Researcher: The target is a ketosteroid isomerase-related protein from Actinomycetota: MGEAREITDRLLDAYIAGDRDALVRLYATDAVAETPDAPRIEGGTAIADYLMAVRRAFPDAGRESTTRYESGDTAIDEGFFVGTHTEALITAEGLEVPPTGRSVRLRECNIVTVKDGMAVSHRQYFDQLDLMSQLGLVEPGGDTGSSRDAPSTDTSR

The starting nanobody, numbered sequentially, is: QVQLQESGGGLVQAGSSLRLACAATGSTSNIVIMGWYRQAPGKQRGMVAIIQSDGETYYADSVKGRFTISRDNAKNTVYLQMNSLKPEDTATYYCHALSVDIGGGRIPLSSYWGQGTQVTVSS

Predicted starting complex, target first:
Amino acid sequence: MGEAREITDRLLDAYIAGDRDALVRLYATDAVAETPDAPRIEGGTAIADYLMAVRRAFPDAGRESTTRYESGDTAIDEGFFVGTHTEALITAEGLEVPPTGRSVRLRECNIVTVKDGMAVSHRQYFDQLDLMSQLGLVEPGGDTGSSRDAPSTDTSR
Amino acid sequence: QVQLQESGGGLVQAGSSLRLACAATGSTSNIVIMGWYRQAPGKQRGMVAIIQSDGETYYADSVKGRFTISRDNAKNTVYLQMNSLKPEDTATYYCHALSVDIGGGRIPLSSYWGQGTQVTVSS
Repeated sequence: MGEAREITDRLLDAYIAGDRDALVRLYATDAVAETPDAPRIEGGTAIADYLMAVRRAFPDAGRESTTRYESGDTAIDEGFFVGTHTEALITAEGLEVPPTGRSVRLRECNIVTVKDGMAVSHRQYFDQLDLMSQLGLVEPGGDTGSSRDAPSTDTSR
Repeated sequence: QVQLQESGGGLVQAGSSLRLACAATGSTSNIVIMGWYRQAPGKQRGMVAIIQSDGETYYADSVKGRFTISRDNAKNTVYLQMNSLKPEDTATYYCHALSVDIGGGRIPLSSYWGQGTQVTVSS
């Protein structure tokens, strides 16, 4: 178990715990992050703030790690972000997604590169359409065989 | 591309009821959430109630059991029935719609807001 794995594990734990101060200490000042739902995030403080905005939208957030890898200075964590969407999710660009009350189990991958005991690069991958579908914002699975005229008692449409 | 028009606000005594309406016009077929927010002077705007296109609803704890959101799909209108009003419900009430906008950039969602309607509840 190397330094990249150790720092990455602490970083992901701090995120789920909602510990902003720990996140700021674990990211290098000039760290960069990439994620599907924000422009490239530059600076450890900005990355921590982004993660805290997501964490606040899901106050019961948890994580189910399935696979952990390490290659040199880079750690990879595959797993699921889990939580219930009970607070507004305000995106990095200011879009407000109202609380939906829906629970999510979102498959994600985190790739973290560590230098001098701090994360310098964090790349996050998840299927944004899957997230939107779990939140009830789009139809699940597209048009793969479900009738859009299927019997329903829902009159809100 | 979506326009929201609120109505039904006013001044009422505590314990009274009001019904707010929000009519949506324009490109309404892609609206996936409609709802109501409120903002009192000196406070942050907060969600009151939302209704998704599949009929699922969600309410702020402060209004559960007193407020009901509903939708008339034929009119593209959502309603907020507000019963047992309290002075703490005094606020400007804003209609909000969230629409899927597949060509709209990084996140394919757009928000639209009405101009607001005042609700004042006197003790």

Modeller: Every structure and change in binding here is predicted, not measured.

Researcher: Binder D54 forms a salt bridge with target R102, and binder L109 lies against target L95 and M132. Does D54→S with L109→F improve binding?

Modeller: No, the prediction is roughly neutral, so the starting design stays the parent. F109 additionally reaches target V97 and L137, but S54 loses the bridge and nearby CDR3 contacts loosen. Gains and losses may cancel.

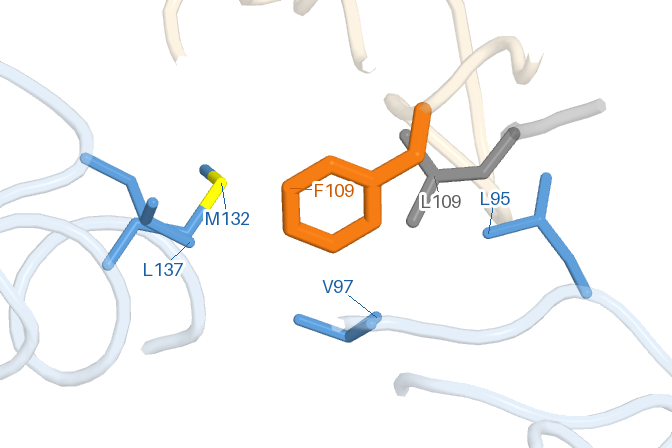
L109→F, old side chain gray and new orange, with target L95, V97, M132 and L137 in blue. The close-ups each come from a single predicted structure, whose polar contacts are dashed; a bond that most other predictions lack is treated as absent in the text.

Researcher: Binder S53 has no stable contact, and S110 grazes target L95. I need at least the parent's binding. Does S53→G with S110→A clear that bar?

Modeller: Yes, it is predicted to match the parent, which stays. G53 remains free and A110 still grazes L95, suggesting neither hydroxyl contributes much.

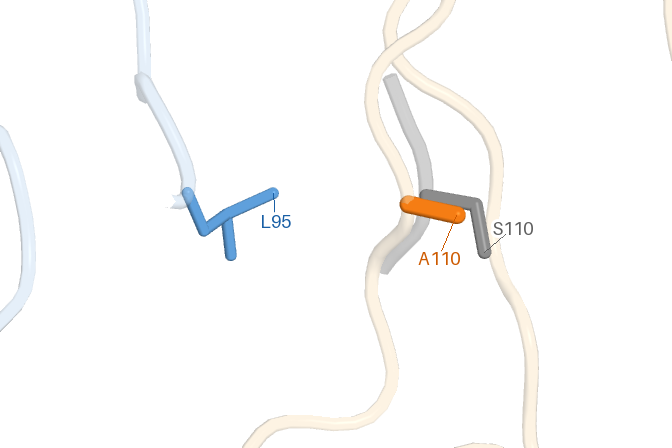
S110→A beside target L95.

Researcher: In CDR2, Y58 rests on target P99. In CDR3, R106 covers target D37, A38 and P39, bonding to A38's backbone and pairing with E93. Which binds more strongly, Y58→R with R106→K or the parent?

Modeller: The variant is predicted stronger and becomes the parent. R58 hydrogen-bonds to the target backbone at P99 and lies along T100 and G101. K106 loses the salt bridge but still touches A38, and its backbone bonds to target Q128. These new bonds may help, though neither mutation can be credited alone.

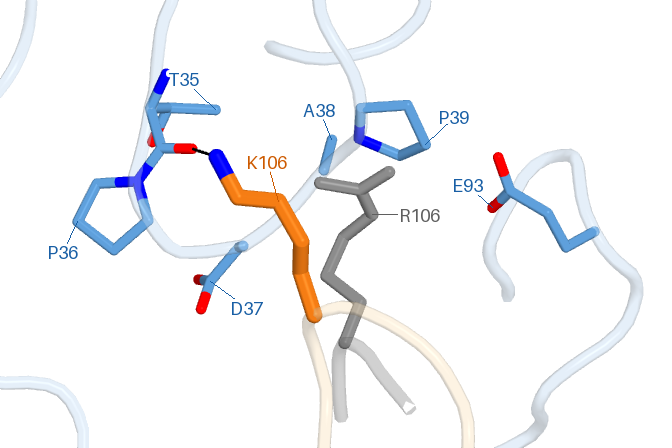
R106→K with target D37, A38, P39 and E93.

Researcher: Binder G55 has no lasting contact, while L98 in CDR3 sits against target V97, P98 and L137. Does G55→V with L98→M improve binding?

Modeller: No, predicted binding is far worse, and no reliable complex emerges. Valine might strain the CDR2 turn, or methionine might fit the hydrophobic patch poorly.

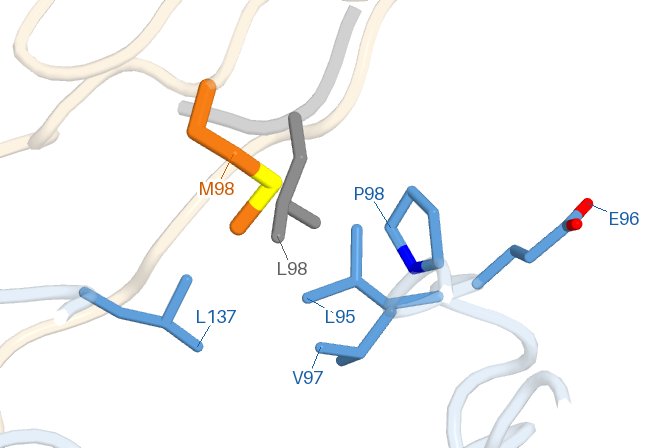
L98→M near target V97, P98 and L137.

Researcher: Binder S111 hydrogen-bonds to the backbone of target E96, while binder S53 is free. Does S53→P with S111→H at least match the parent?

Modeller: No, it is predicted to fall far short. Its placement is too uncertain to read contacts. Proline could distort CDR2, or histidine could crowd the target strand.

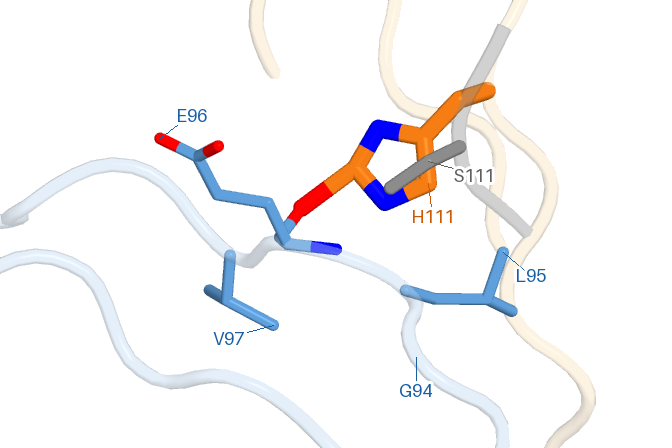
S111→H beside target G94 through V97.

Researcher: Binder R58 and S111 bond to the target backbone at P99 and E96, respectively. How does R58→H with S111→N rank against the parent?

Modeller: They look equivalent in the prediction, so the parent stays. H58 touches P99 without the bond, while N111 keeps its bond and adds packing against target L95 and E96. That may offset the losses, which include some packing by binder L98.

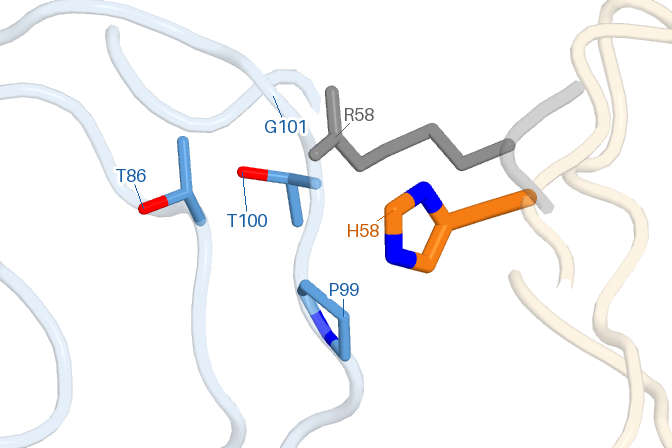
R58→H with target P99, T100 and G101.

Researcher: Binder R58 follows the target's P99 loop, and binder L98 meets target V97, P98 and L137. Does R58→T with L98→Y improve binding?

Modeller: No, computed binding is much worse, with no dependable arrangement. Tyrosine may be too bulky for leucine's place, and threonine too short to reach the loop.

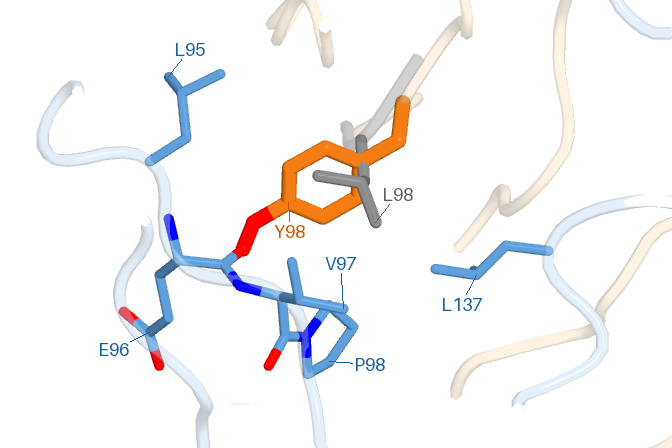
L98→Y near target V97, P98 and L137.

Researcher: In CDR1, I33 contacts target P98 and L137, while binder S111 holds target E96's backbone. Is I33→S with S111→R at least as good as the parent?

Modeller: No, it falls well short in the prediction and cannot be placed confidently. Serine plausibly removes needed hydrophobic packing, and arginine may not fit beside the strand.

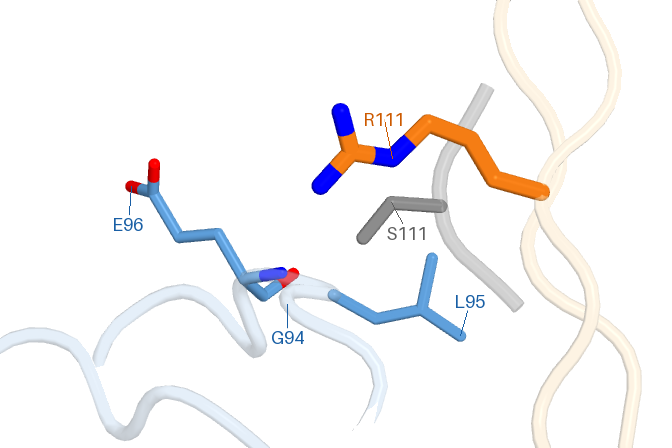
S111→R beside target G94, L95 and E96.

Researcher: Take S53→G with L98→F, changing the binder's free serine and its leucine against target V97, P98 and L137. Which is stronger, variant or parent?

Modeller: The parent is predicted stronger. F98 keeps V97 and P98 but loses L137, and binder K106 lets go of target A38 and Q128. Since S53→G is tolerated in an earlier trial, the larger ring is the likelier cause.

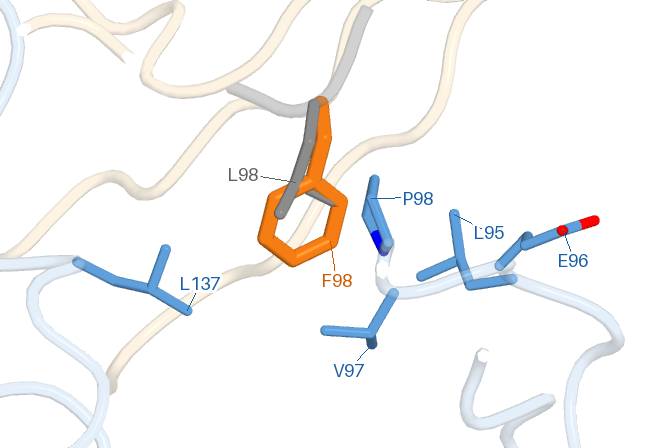
L98→F with target V97, P98 and L137.

Researcher: Binder I50 rests on target P98 and P99, and binder S53 has no partner. Does I50→L with S53→Y improve binding?

Modeller: No, modelled binding worsens. L50 keeps both prolines, and Y53 only brushes target G136, V138 and E139. The contacts don't explain the decline.

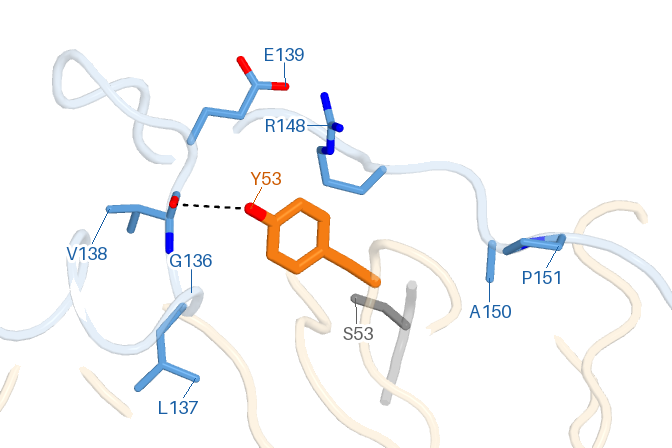
S53→Y near target G136, V138 and E139.

Researcher: In this parent, D54 has no stable contact, and P108 lies against target Q128 and M132. Does D54→G with P108→N meet the parent's standard?

Modeller: Yes, predicted binding matches, though the parent stays. Neither new residue holds the target, and the binder shifts. Binder K106 loses contacts while V100, I102 and I107 find new ones, perhaps compensating.

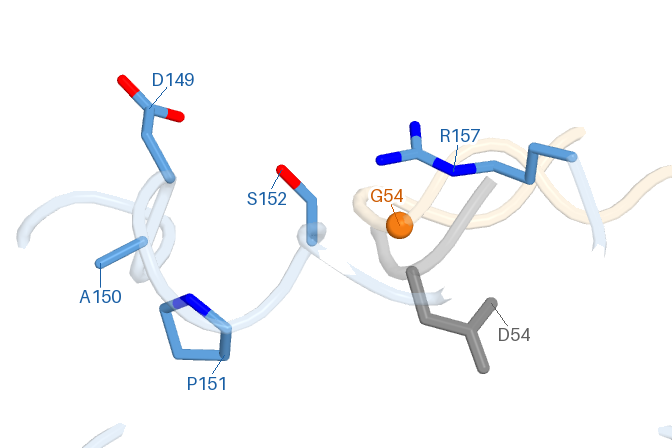
D54→G with target D149 through S152 and R157.

Researcher: Returning to the binder's bonds with the backbone of target P99 and E96, how does R58→Q with S111→N rank against the parent?

Modeller: Neither is predicted stronger, so the parent remains. Q58 merely skims the loop and binder L98 loses its packing, but N111 again bonds to E96 and nestles against target L95. A better fit at the strand may balance those losses.

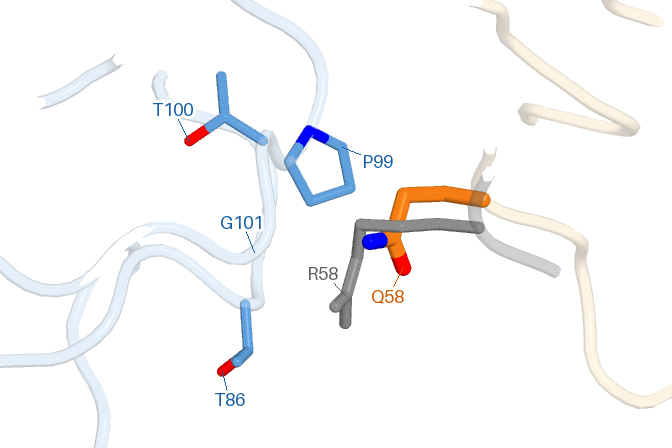
R58→Q beside target P99, T100 and G101.

Researcher: Neither S53 nor D54 of the parent steadily touches the target. Does S53→Y with D54→I improve binding?

Modeller: No, it is expected to weaken binding. Y53 meets G145 and S147 in the target's tail, bonding to S147's backbone, while I54 finds no partner. A probably flexible tail may offer little reward, and an exposed isoleucine may be costly.

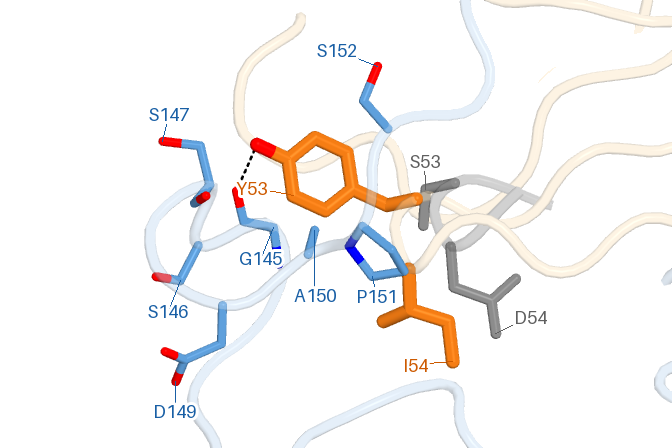
S53→Y and D54→I near target G145, S147 and D149.

Researcher: Binder I102 has no lasting contact, and S111 bonds to target E96's backbone. Does I102→V with S111→D at least equal the parent?

Modeller: Yes, it is predicted to surpass it and becomes the parent. D111 keeps the bond and adds packing against target L95. Binder H96 gains target E96, and binder K106 gains target D37. A short hydrogen-bond acceptor seems to suit this strand. V102 remains unengaged, but its contribution cannot be excluded.

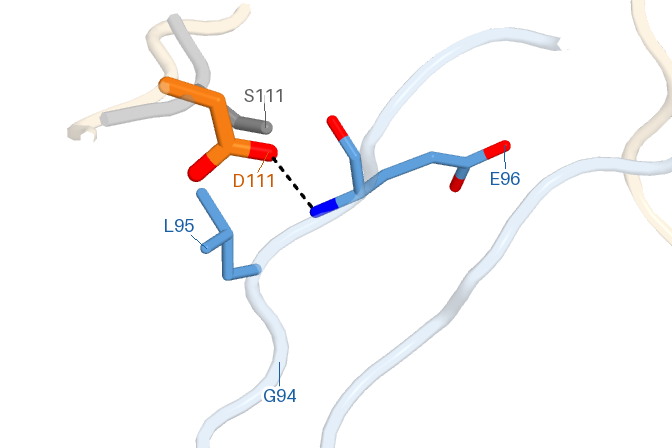
S111→D beside target G94, L95 and E96.

Researcher: Binder P108 touches target Q128 and M132, and binder L109 touches target L95 and M132. Which binds more strongly, P108→K with L109→Y or the parent?

Modeller: The parent, according to the prediction. Y109 keeps both partners, but K108 holds nothing, the binder shifts, and its K106 leaves target D37 through P39. Proline may help position CDR3, although its earlier replacement is tolerated, so lysine or tyrosine probably adds a penalty.

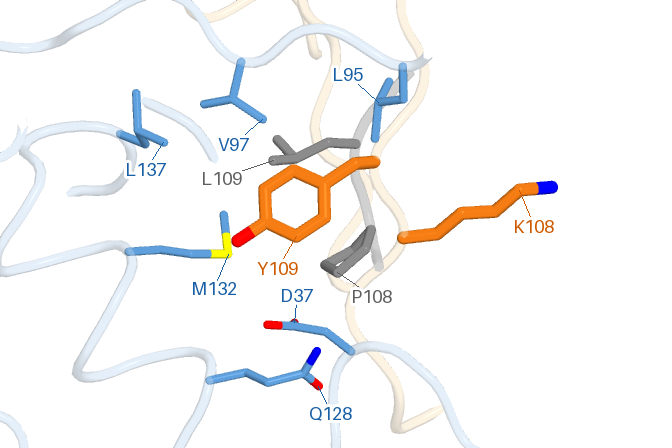
P108→K and L109→Y with target L95, Q128 and M132.

Researcher: Which design is best overall?

Modeller: The one carrying Y58→R, I102→V, R106→K and S111→D. It is predicted to bind far better than the start, with a confidently modelled interface: QVQLQESGGGLVQAGSSLRLACAATGSTSNIVIMGWYRQAPGKQRGMVAIIQSDGETRYADSVKGRFTISRDNAKNTVYLQMNSLKPEDTATYYCHALSVDVGGGKIPLSDYWGQGTQVTVSS

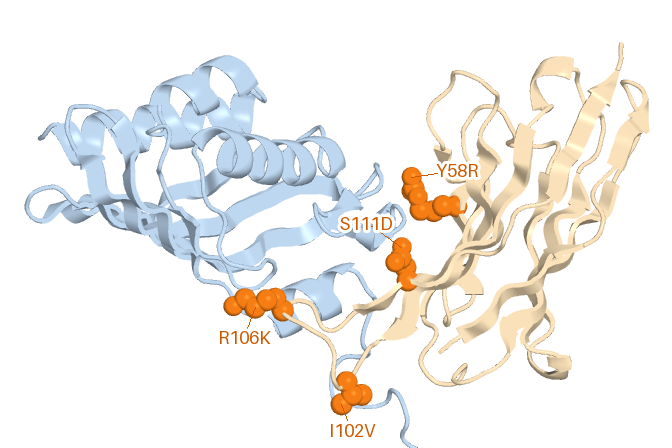
The final complex, target pale blue and binder pale orange, with mutated side chains as orange spheres.

Researcher: What does this target want from a binder?

Modeller: The predictions favor aliphatic side chains on its hydrophobic surface: binder I33 and L98 against target P98 and L137, binder I50 and M47 against target P98 and P99, and binder I107, P108 and L109 across target L95 and M132.

Polar contacts surround that packing. Target E96 meets framework Y37 and R45, while its backbone bonds to binder H96 and D111. Position 111 appears to suit short polar residues: serine, asparagine or, in the best design, aspartate. Binder R58 reaches the backbone of target P99, binder K106 lies along the target's D37 loop, and binder D54 pairs with target R102 in the final model, though that bridge seems dispensable.

The predictions disfavor variants with methionine or aromatics at 98, histidine or arginine at 111, proline or tyrosine at 53, serine at 33, or lysine at 108 with tyrosine at 109. Each comes from paired mutations, so individual blame is uncertain. Overall, they favor preserving the aliphatic packing and refining the hydrogen bonds to the target's backbone around it.